Side-chain swaps in an antibody Fv modelled against an acyl-CoA dehydrogenase

The target was an acyl-CoA dehydrogenase from Rhodospirillales, possibly a single domain of it: MVGRSAVIRRQLTLAINAALGDETRYAAKLQAGGDFGAAKLAWAAIAEIRLALGSCASHDDDVYALHLGESLMDKRRDYLDLWDDPDGIGTSSFSRILDLVDSVT

The starting Fv (chains H: and L:, each numbered sequentially; target residues carry no prefix) was: VH: QVQLQQSGGGLVQPGGSMKIFCAASGFSITDYYLDWVRQSPEKGLEWVAEILTKRMNSETYYAESVKGRFTITRDDSKSRMSLQMNSLRAEDTGIYYCSGNEDGDSYWGQGTTVTVSS VL: DIQLTQTPLSLPVSLGDQASISCRSSQSLKDPNASDFFHWYLQKPGQSPKLLIYKISERASGVPDRFSGSGSGTDFTLKISSVEAEDLGVYFCSQQIKGYTFGGGTKLEIK

This is the structural model for those sequences.
Amino acid sequence: MVGRSAVIRRQLTLAINAALGDETRYAAKLQAGGDFGAAKLAWAAIAEIRLALGSCASHDDDVYALHLGESLMDKRRDYLDLWDDPDGIGTSSFSRILDLVDSVT
Amino acid sequence: QVQLQQSGGGLVQPGGSMKIFCAASGFSITDYYLDWVRQSPEKGLEWVAEILTKRMNSETYYAESVKGRFTITRDDSKSRMSLQMNSLRAEDTGIYYCSGNEDGDSYWGQGTTVTVSS
Amino acid sequence: DIQLTQTPLSLPVSLGDQASISCRSSQSLKDPNASDFFHWYLQKPGQSPKLLIYKISERASGVPDRFSGSGSGTDFTLKISSVEAEDLGVYFCSQQIKGYTFGGGTKLEIK
Repeated sequence: MVGRSAVIRRQLTLAINAALGDETRYAAKLQAGGDFGAAKLAWAAIAEIRLALGSCASHDDDVYALHLGESLMDKRRDYLDLWDDPDGIGTSSFSRILDLVDSVT
Repeated sequence: QVQLQQSGGGLVQPGGSMKIFCAASGFSITDYYLDWVRQSPEKGLEWVAEILTKRMNSETYYAESVKGRFTITRDDSKSRMSLQMNSLRAEDTGIYYCSGNEDGDSYWGQGTTVTVSS
Repeated sequence: DIQLTQTPLSLPVSLGDQASISCRSSQSLKDPNASDFFHWYLQKPGQSPKLLIYKISERASGVPDRFSGSGSGTDFTLKISSVEAEDLGVYFCSQQIKGYTFGGGTKLEIK
């Protein structure tokens, strides 16, 4: 029987990877349609989210979601230091992933 | 000394191929998205291609006029990027500039001339 | 792709004059998105282009405060409060919202 924290982390990871897959396909669709600005914002947000995920890979299962939430908030701040993003194209990607993290904390 | 230094270029016949290069010294290109922009009397400044950072999956964008014929690449470990140009046409003639951009921080190469003519 | 039209094509000035350069887009840059992807460049004689103003109104590194940018929708303006000799050259606007295009340029030159 796997521990409860390990099960929660695995379910969270699967949900986040599925959400990132959707965000990646949307960014590619924007790019193919000639919406170069929007696509760049989407790709930039995806890149920062992936950095947050990588930075949390070594944490213990019982603190993983807490640290991931903190890292995501930090990377969202870094993103908004570079981009105004007034239509929330990249910010919506952060919100979607943060909502997943919040659902298990 | 911080700069982008370009190399390659010259005369090529229509239908030919050429590769041009851009190398950074004094800074890392890792955090910069990189562009090729060309200039001609007929069209002024014309964006050609862009490659995003490695962290952004090195995604590439091309002007419609060059899509399928040109390939932009970057090699962050060698601080270098290149533009492979195939099936060259007379309208591809111009001065080609490379640039690296991050927020308000921007570098441009000195330009290299590509002439497509018989 | 969005096309950019600059006026005037040539702007003769005396040193110390104010200068104003206009850039008009073929369709509205849907106000907030233009703030990330509308830029101005200066190409001095014999040189490559250099970033001057980014995000409509932000001065690039080393750009003096006599340069200012503004605008929204379809109409964007670059102003130089007091022209100096090193400001001479060709000014270009650019956008990366739909496609990536430049204006045709405005040559700032001495009368």

All structures and effects of sequence changes were inferred from computational predictions, not measured.

The first variant, H:E50T/L:Y100I, was predicted to impair binding severely. In CDR-H2, H:E50 had formed a salt bridge with K40 on a target helix, while L:Y100 in CDR-L3 only grazed F36. The variant could not be placed reliably on the target. Threonine is short and uncharged, so a lost salt bridge was a plausible cause, although the swaps were not separated.

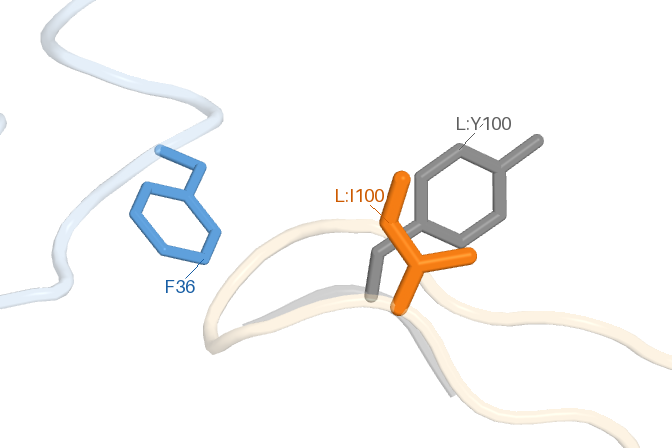
L:Y100I beside target F36, with the old side chain in gray, the new one in orange and target residues in blue. In every panel, a dashed line is a polar contact in that particular model; the description keeps to bonds found in a majority of the models.

H:K54P/L:E58K was expected to leave affinity about unchanged. Neither position, in CDR-H2 and CDR-L2 respectively, touched the target consistently before or after. Elsewhere, H:R55 left L51, L:S35 lost its hydrogen bond to D84 and L:D36 slipped off W83, at no evident net cost.

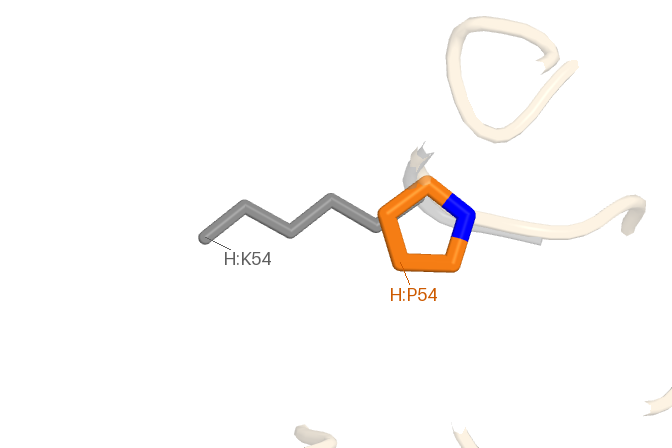
H:K54P, with the old binder overlaid on the new pose and no target residue close enough to draw.

For H:E59Q/L:S35P, binding was predicted to diminish sharply. H:E59 in CDR-H2 had rested against W43, and L:S35 in CDR-L1 had hydrogen-bonded to D84 in a target loop. No dependable pose emerged. Proline lacks a hydroxyl and constrains the backbone, while glutamine removes a charge, and either might have contributed.

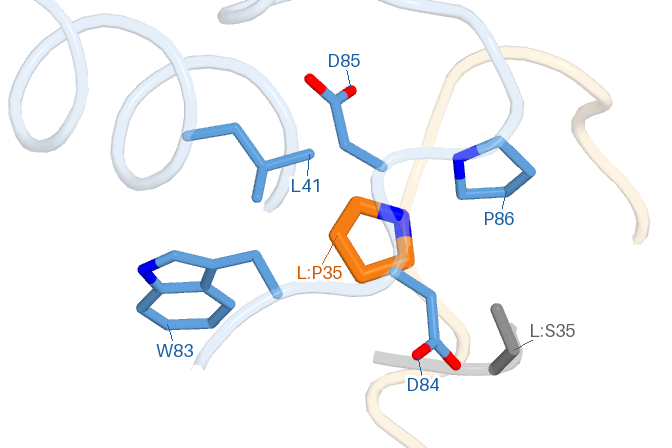
L:S35P overlaid on the earlier pose, near target W83, D84 and D85.

H:M56Y/L:K55R was expected to reduce affinity greatly. The flexible H:M56 of CDR-H2 had lain against W43 and A44, and L:K55 of CDR-L2 had hydrogen-bonded to the L82 backbone. Both replacements were bulkier and may have crowded these sites, but the complex was too uncertain to show this.

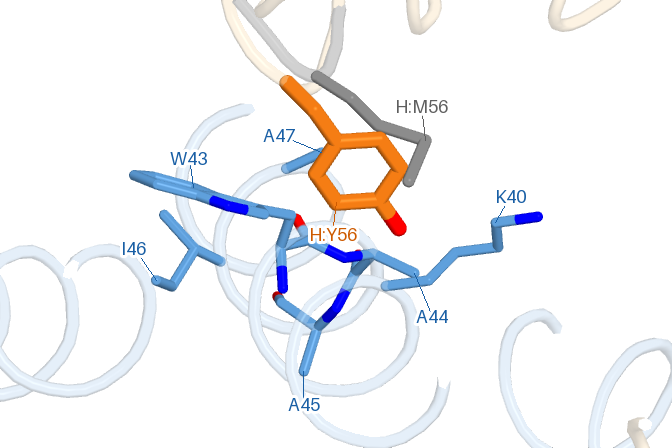
H:M56Y overlaid on the earlier pose, near target K40, W43 and A44.

L:Y100E was predicted to make little difference to binding. The glutamate exchanged a marginal contact with F36 for a salt bridge with K29, while framework residue H:Y61 lost its hydrogen bond to the K40 backbone. An aromatic ring thus appeared dispensable here, which cast more suspicion on H:E50T in the first variant.

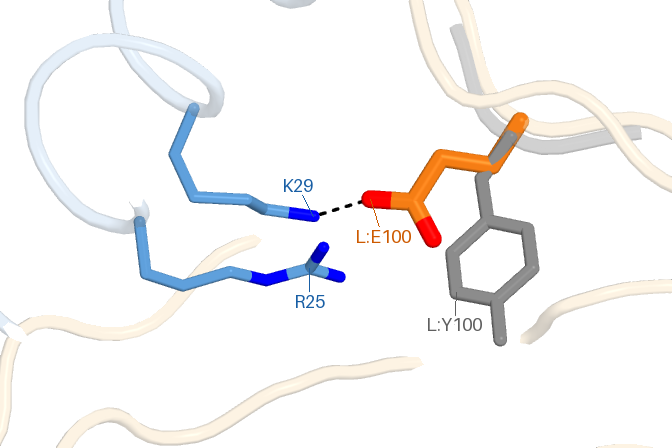
L:Y100E near target R25 and K29, with the old binder overlaid on the new pose.

The single swap H:E59N was predicted to impair binding. The shorter, neutral asparagine still lay against W43, and L:N33 gained contact with L41. Hydrogen bonds from H:Y61 and L:S35 disappeared, as did the L:D36 contact with W83. Each of these losses had been tolerated before, so the contacts offered no clear explanation.

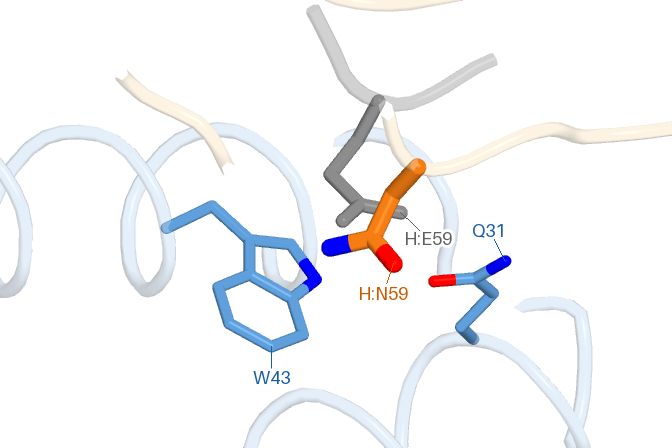
H:E59N with target Q31 and W43.

With L:K55Q/L:K98E, affinity was expected to fall steeply. L:K55 had bonded to the L82 backbone, and L:K98 in CDR-L3 had formed a salt bridge with D35. The variant found no convincing placement. A glutamate facing D35 would turn attraction into repulsion, although removing the other lysine may also have mattered.

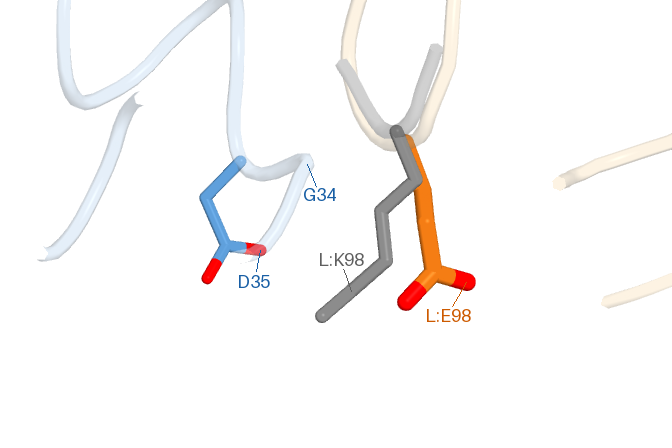
L:K98E overlaid on the earlier pose, near target G34 and D35.

L:F37Y was predicted to diminish binding drastically. This CDR-L1 phenylalanine had nestled among G37, K40, L41 and W83, whereas the tyrosine variant yielded no reliable complex. Since only a hydroxyl was added, the site seemed intolerant of extra size or polarity at the ring's tip.

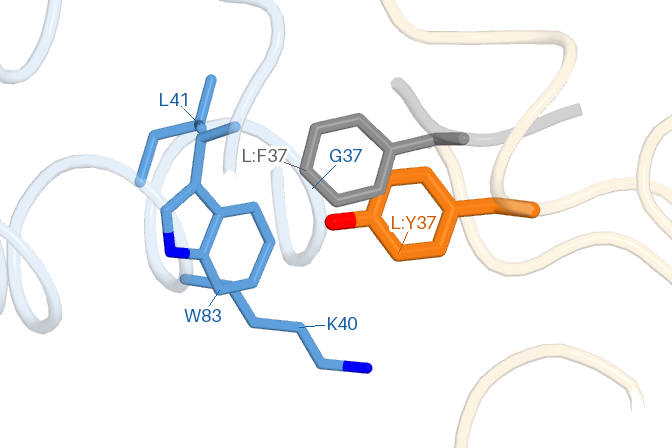
L:F37Y among target G37, K40, L41 and W83.

L:D36N/L:Y100F was predicted to improve binding and became the incumbent. In CDR-L1, L:D36 had held its negative charge close to D84. Asparagine removed that repulsion while retaining contact with W83 and D84 and a hydrogen bond to the D84 backbone, though not the one to D85. L:F100 still only brushed F36, and L:K98 gained packing against D35. Charge relief was the likelier explanation, but neither swap was tested alone.

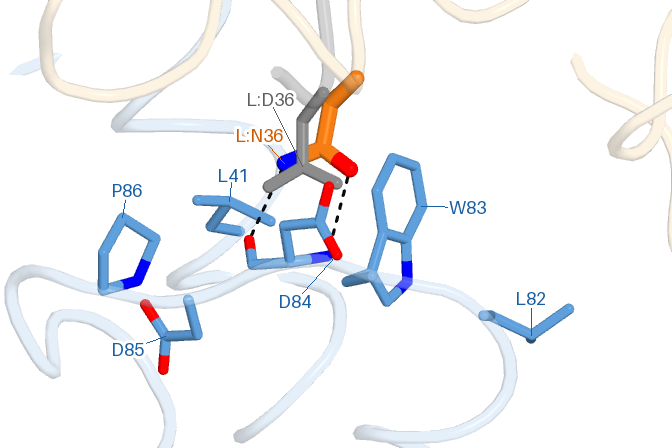
L:D36N beside target W83, D84 and D85.

Against this incumbent, L:I97R was expected to reduce affinity. The CDR-L3 isoleucine had made backbone-to-backbone hydrogen bonds with F36 and G37. Arginine formed a salt bridge with D35 instead, while L:S35 and L:N36 both lost hold of D84. The new ion pair apparently could not repay those losses.

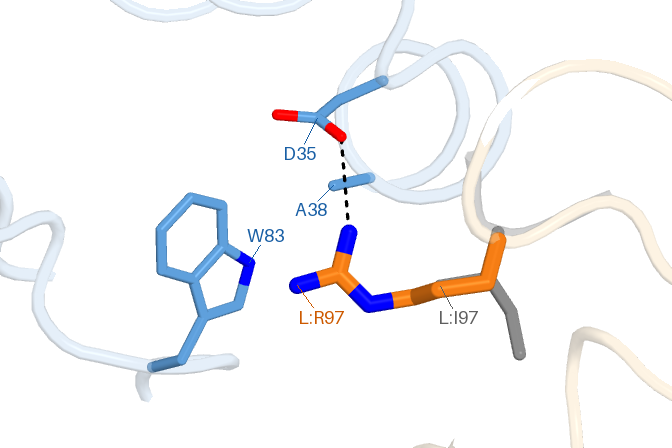
L:I97R near target D35, A38 and W83, with the old binder overlaid on the new pose.

Binding was predicted to diminish with H:D103Y. The CDR-H3 aspartate had touched L82. Tyrosine kept that contact, hydrogen-bonded to the L82 backbone and reached W83, while L:K55 gained a salt bridge with D84. These added contacts did not explain the outcome.

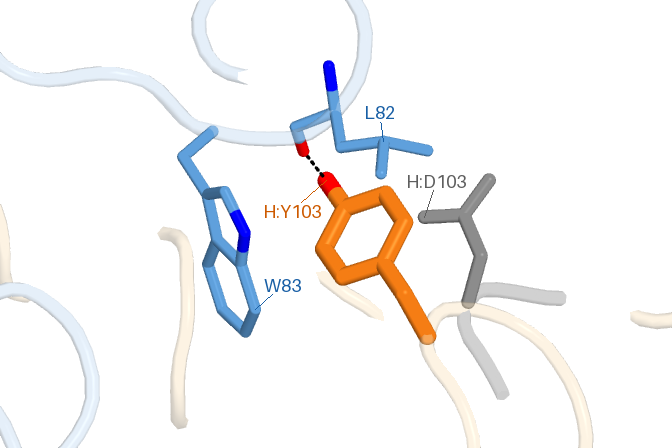
H:D103Y beside target L82 and W83.

H:R55K was expected to enhance affinity and was carried forward as the incumbent. The CDR-H2 arginine had paired with E48 in the starting design, but by this stage only leaned on L51. Lysine lay against A47 and restored the salt bridge, although L:K98 lost its added packing on D35. The shorter side chain probably positioned its charge better against this helix.

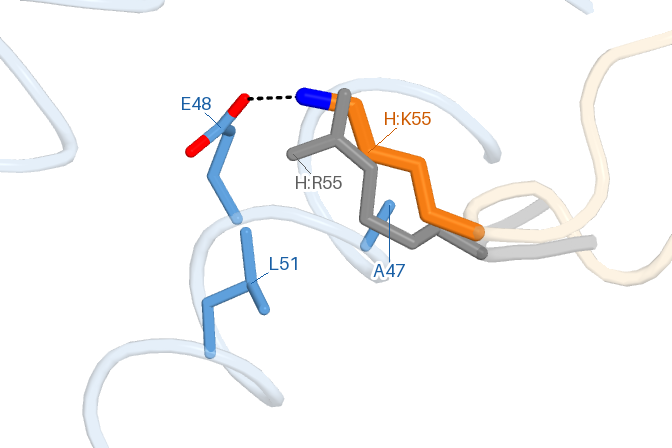
H:R55K with target A47, E48 and L51.

The pair H:L52V/L:G99R was predicted to impair binding. In CDR-H2, shortening leucine to valine removed a steady contact with W43. In CDR-L3, arginine preserved the glycine's backbone hydrogen bond with G34 and added packing on G34 and F36. Elsewhere, H:K55 reached L51 and H:Y61 reached K40, but L:D31 approached the like-charged D87. Lost hydrophobic contact or new repulsion could have outweighed the gains.

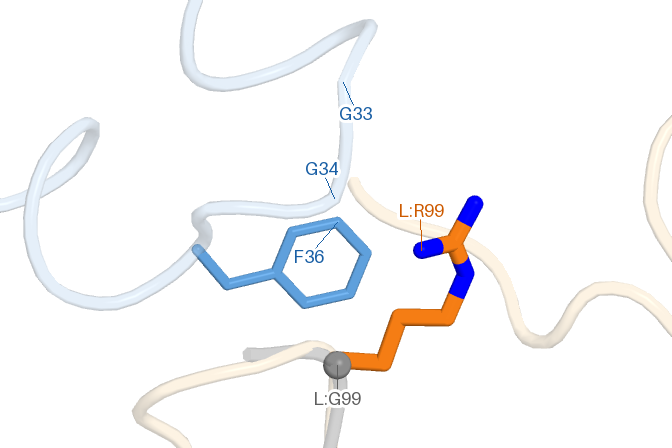
L:G99R beside target G33, G34 and F36.

H:S58G/L:F37Y was expected to reduce affinity substantially. Position H:58 in CDR-H2 made no consistent target contact as either residue. L:Y37 stayed against G37, K40 and W83 and hydrogen-bonded to the G37 backbone, but lost L41. New contacts from H:L52 to K40 and L:P32 to P86 evidently did not compensate.

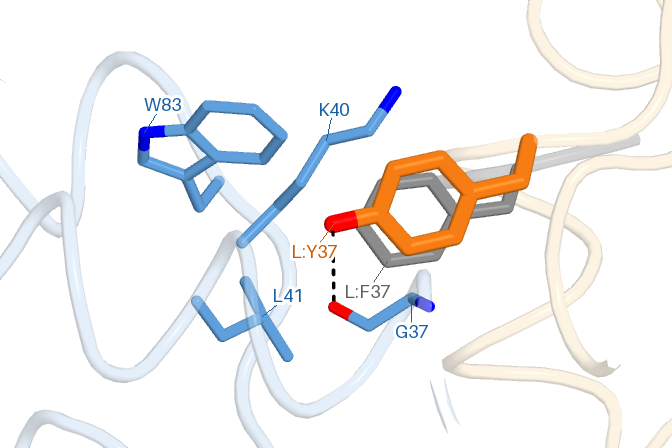
L:F37Y with target G37, K40, L41 and W83.

Made alone on the same incumbent, L:F37Y was predicted to impair binding heavily. The tyrosine again gained the G37 hydrogen bond and lost L41, while H:L52 reached K40 and H:K55 reached L51. This swap was therefore sufficient for a large predicted loss, perhaps because accommodating the hydroxyl disturbed the ring's hydrophobic seat.

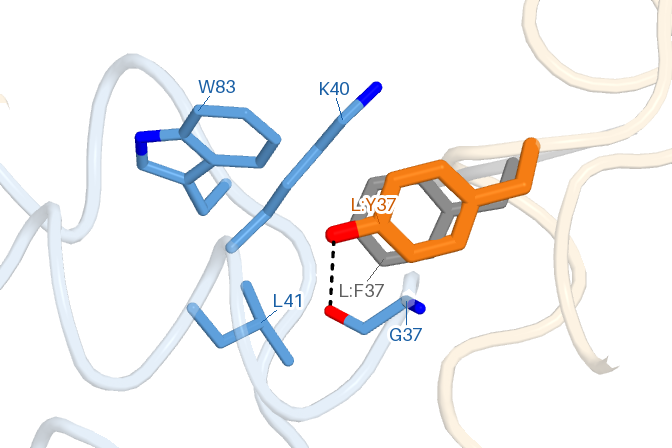
L:F37Y surrounded by target G37, K40, L41 and W83.

H:E59D/L:N33S was predicted to diminish binding. The aspartate stayed against W43 and added a hydrogen bond to it, and H:N57 also reached W43. However, the smaller serine in CDR-L1 only skimmed L41 and L82, where asparagine had packed against L41, and H:Y33 lost contact with K40. Looser packing was a possible cause, as was shortening H:59, given the earlier H:E59N result.

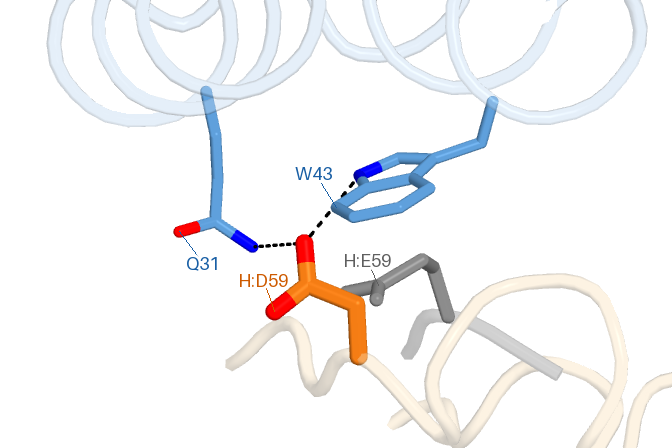
H:E59D with target Q31 and W43.

No appreciable change in affinity was expected from L:P32W. The CDR-L1 proline had lain at the fringe of D84 and D85, whereas tryptophan rested on A38. This peripheral position seemed to accept bulk without profiting from it.

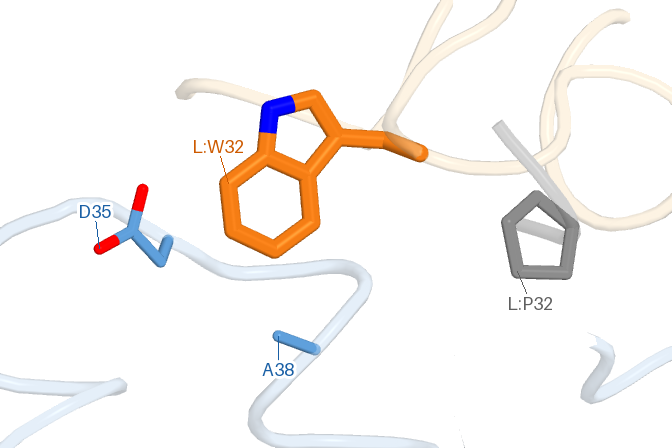
L:P32W near target D35 and A38, with the old binder overlaid on the new pose.

H:Y33Q/L:G99M was predicted to impair binding profoundly. H:Y33 in CDR-H1 had packed against K40 and W83, and L:G99 had bonded through its backbone to G34. No trustworthy pose was obtained. Because arginine at L:99 had preserved that bond, loss of the aromatic ring was the stronger suspect, though this remained unproven.

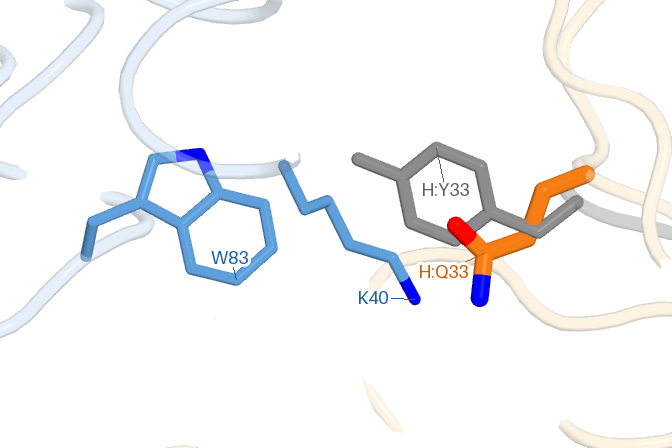
H:Y33Q overlaid on the earlier pose, near target K40 and W83.

The best design overall carried H:R55K/L:D36N/L:Y100F. These swaps together were predicted to boost binding greatly over the start, with moderate confidence in the modelled interface. Its sequence was: VH: QVQLQQSGGGLVQPGGSMKIFCAASGFSITDYYLDWVRQSPEKGLEWVAEILTKKMNSETYYAESVKGRFTITRDDSKSRMSLQMNSLRAEDTGIYYCSGNEDGDSYWGQGTTVTVSS VL: DIQLTQTPLSLPVSLGDQASISCRSSQSLKDPNASNFFHWYLQKPGQSPKLLIYKISERASGVPDRFSGSGSGTDFTLKISSVEAEDLGVYFCSQQIKGFTFGGGTKLEIK

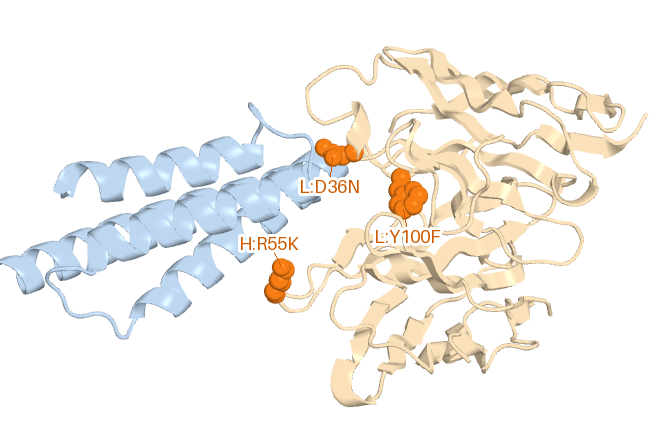
The final complex, with the target in pale blue, the binder in pale orange and the changed side chains as orange spheres.

Taken together, the predictions favored a binder that gripped the target helix bearing F36, K40 and W43 along with the loop bearing W83 and D84. The clearest preferences were phenylalanine at L:37, seated against L41 and W83, and lysine at H:55, opposite E48. Paired swaps suggested, less firmly, an acid at H:50 for K40, a base at L:98 for D35, a neutral amide at L:36 beside D84 and an aromatic ring at H:33. The best design also covered W43 with hydrophobic H:L52 and H:M56 and the long side chain of H:E59, retained L:S35 and L:K55 as hydrogen-bond donors, and bound G34, F36 and G37 through the backbone of L:Q96, L:I97 and L:G99. The predictions disfavored tyrosine at L:37 or H:103, arginine at L:97, asparagine at H:59 and, probably, acids facing D35 or D84. Added hydrogen bonds and salt bridges were no guarantee of better predicted binding, especially where they displaced existing contacts.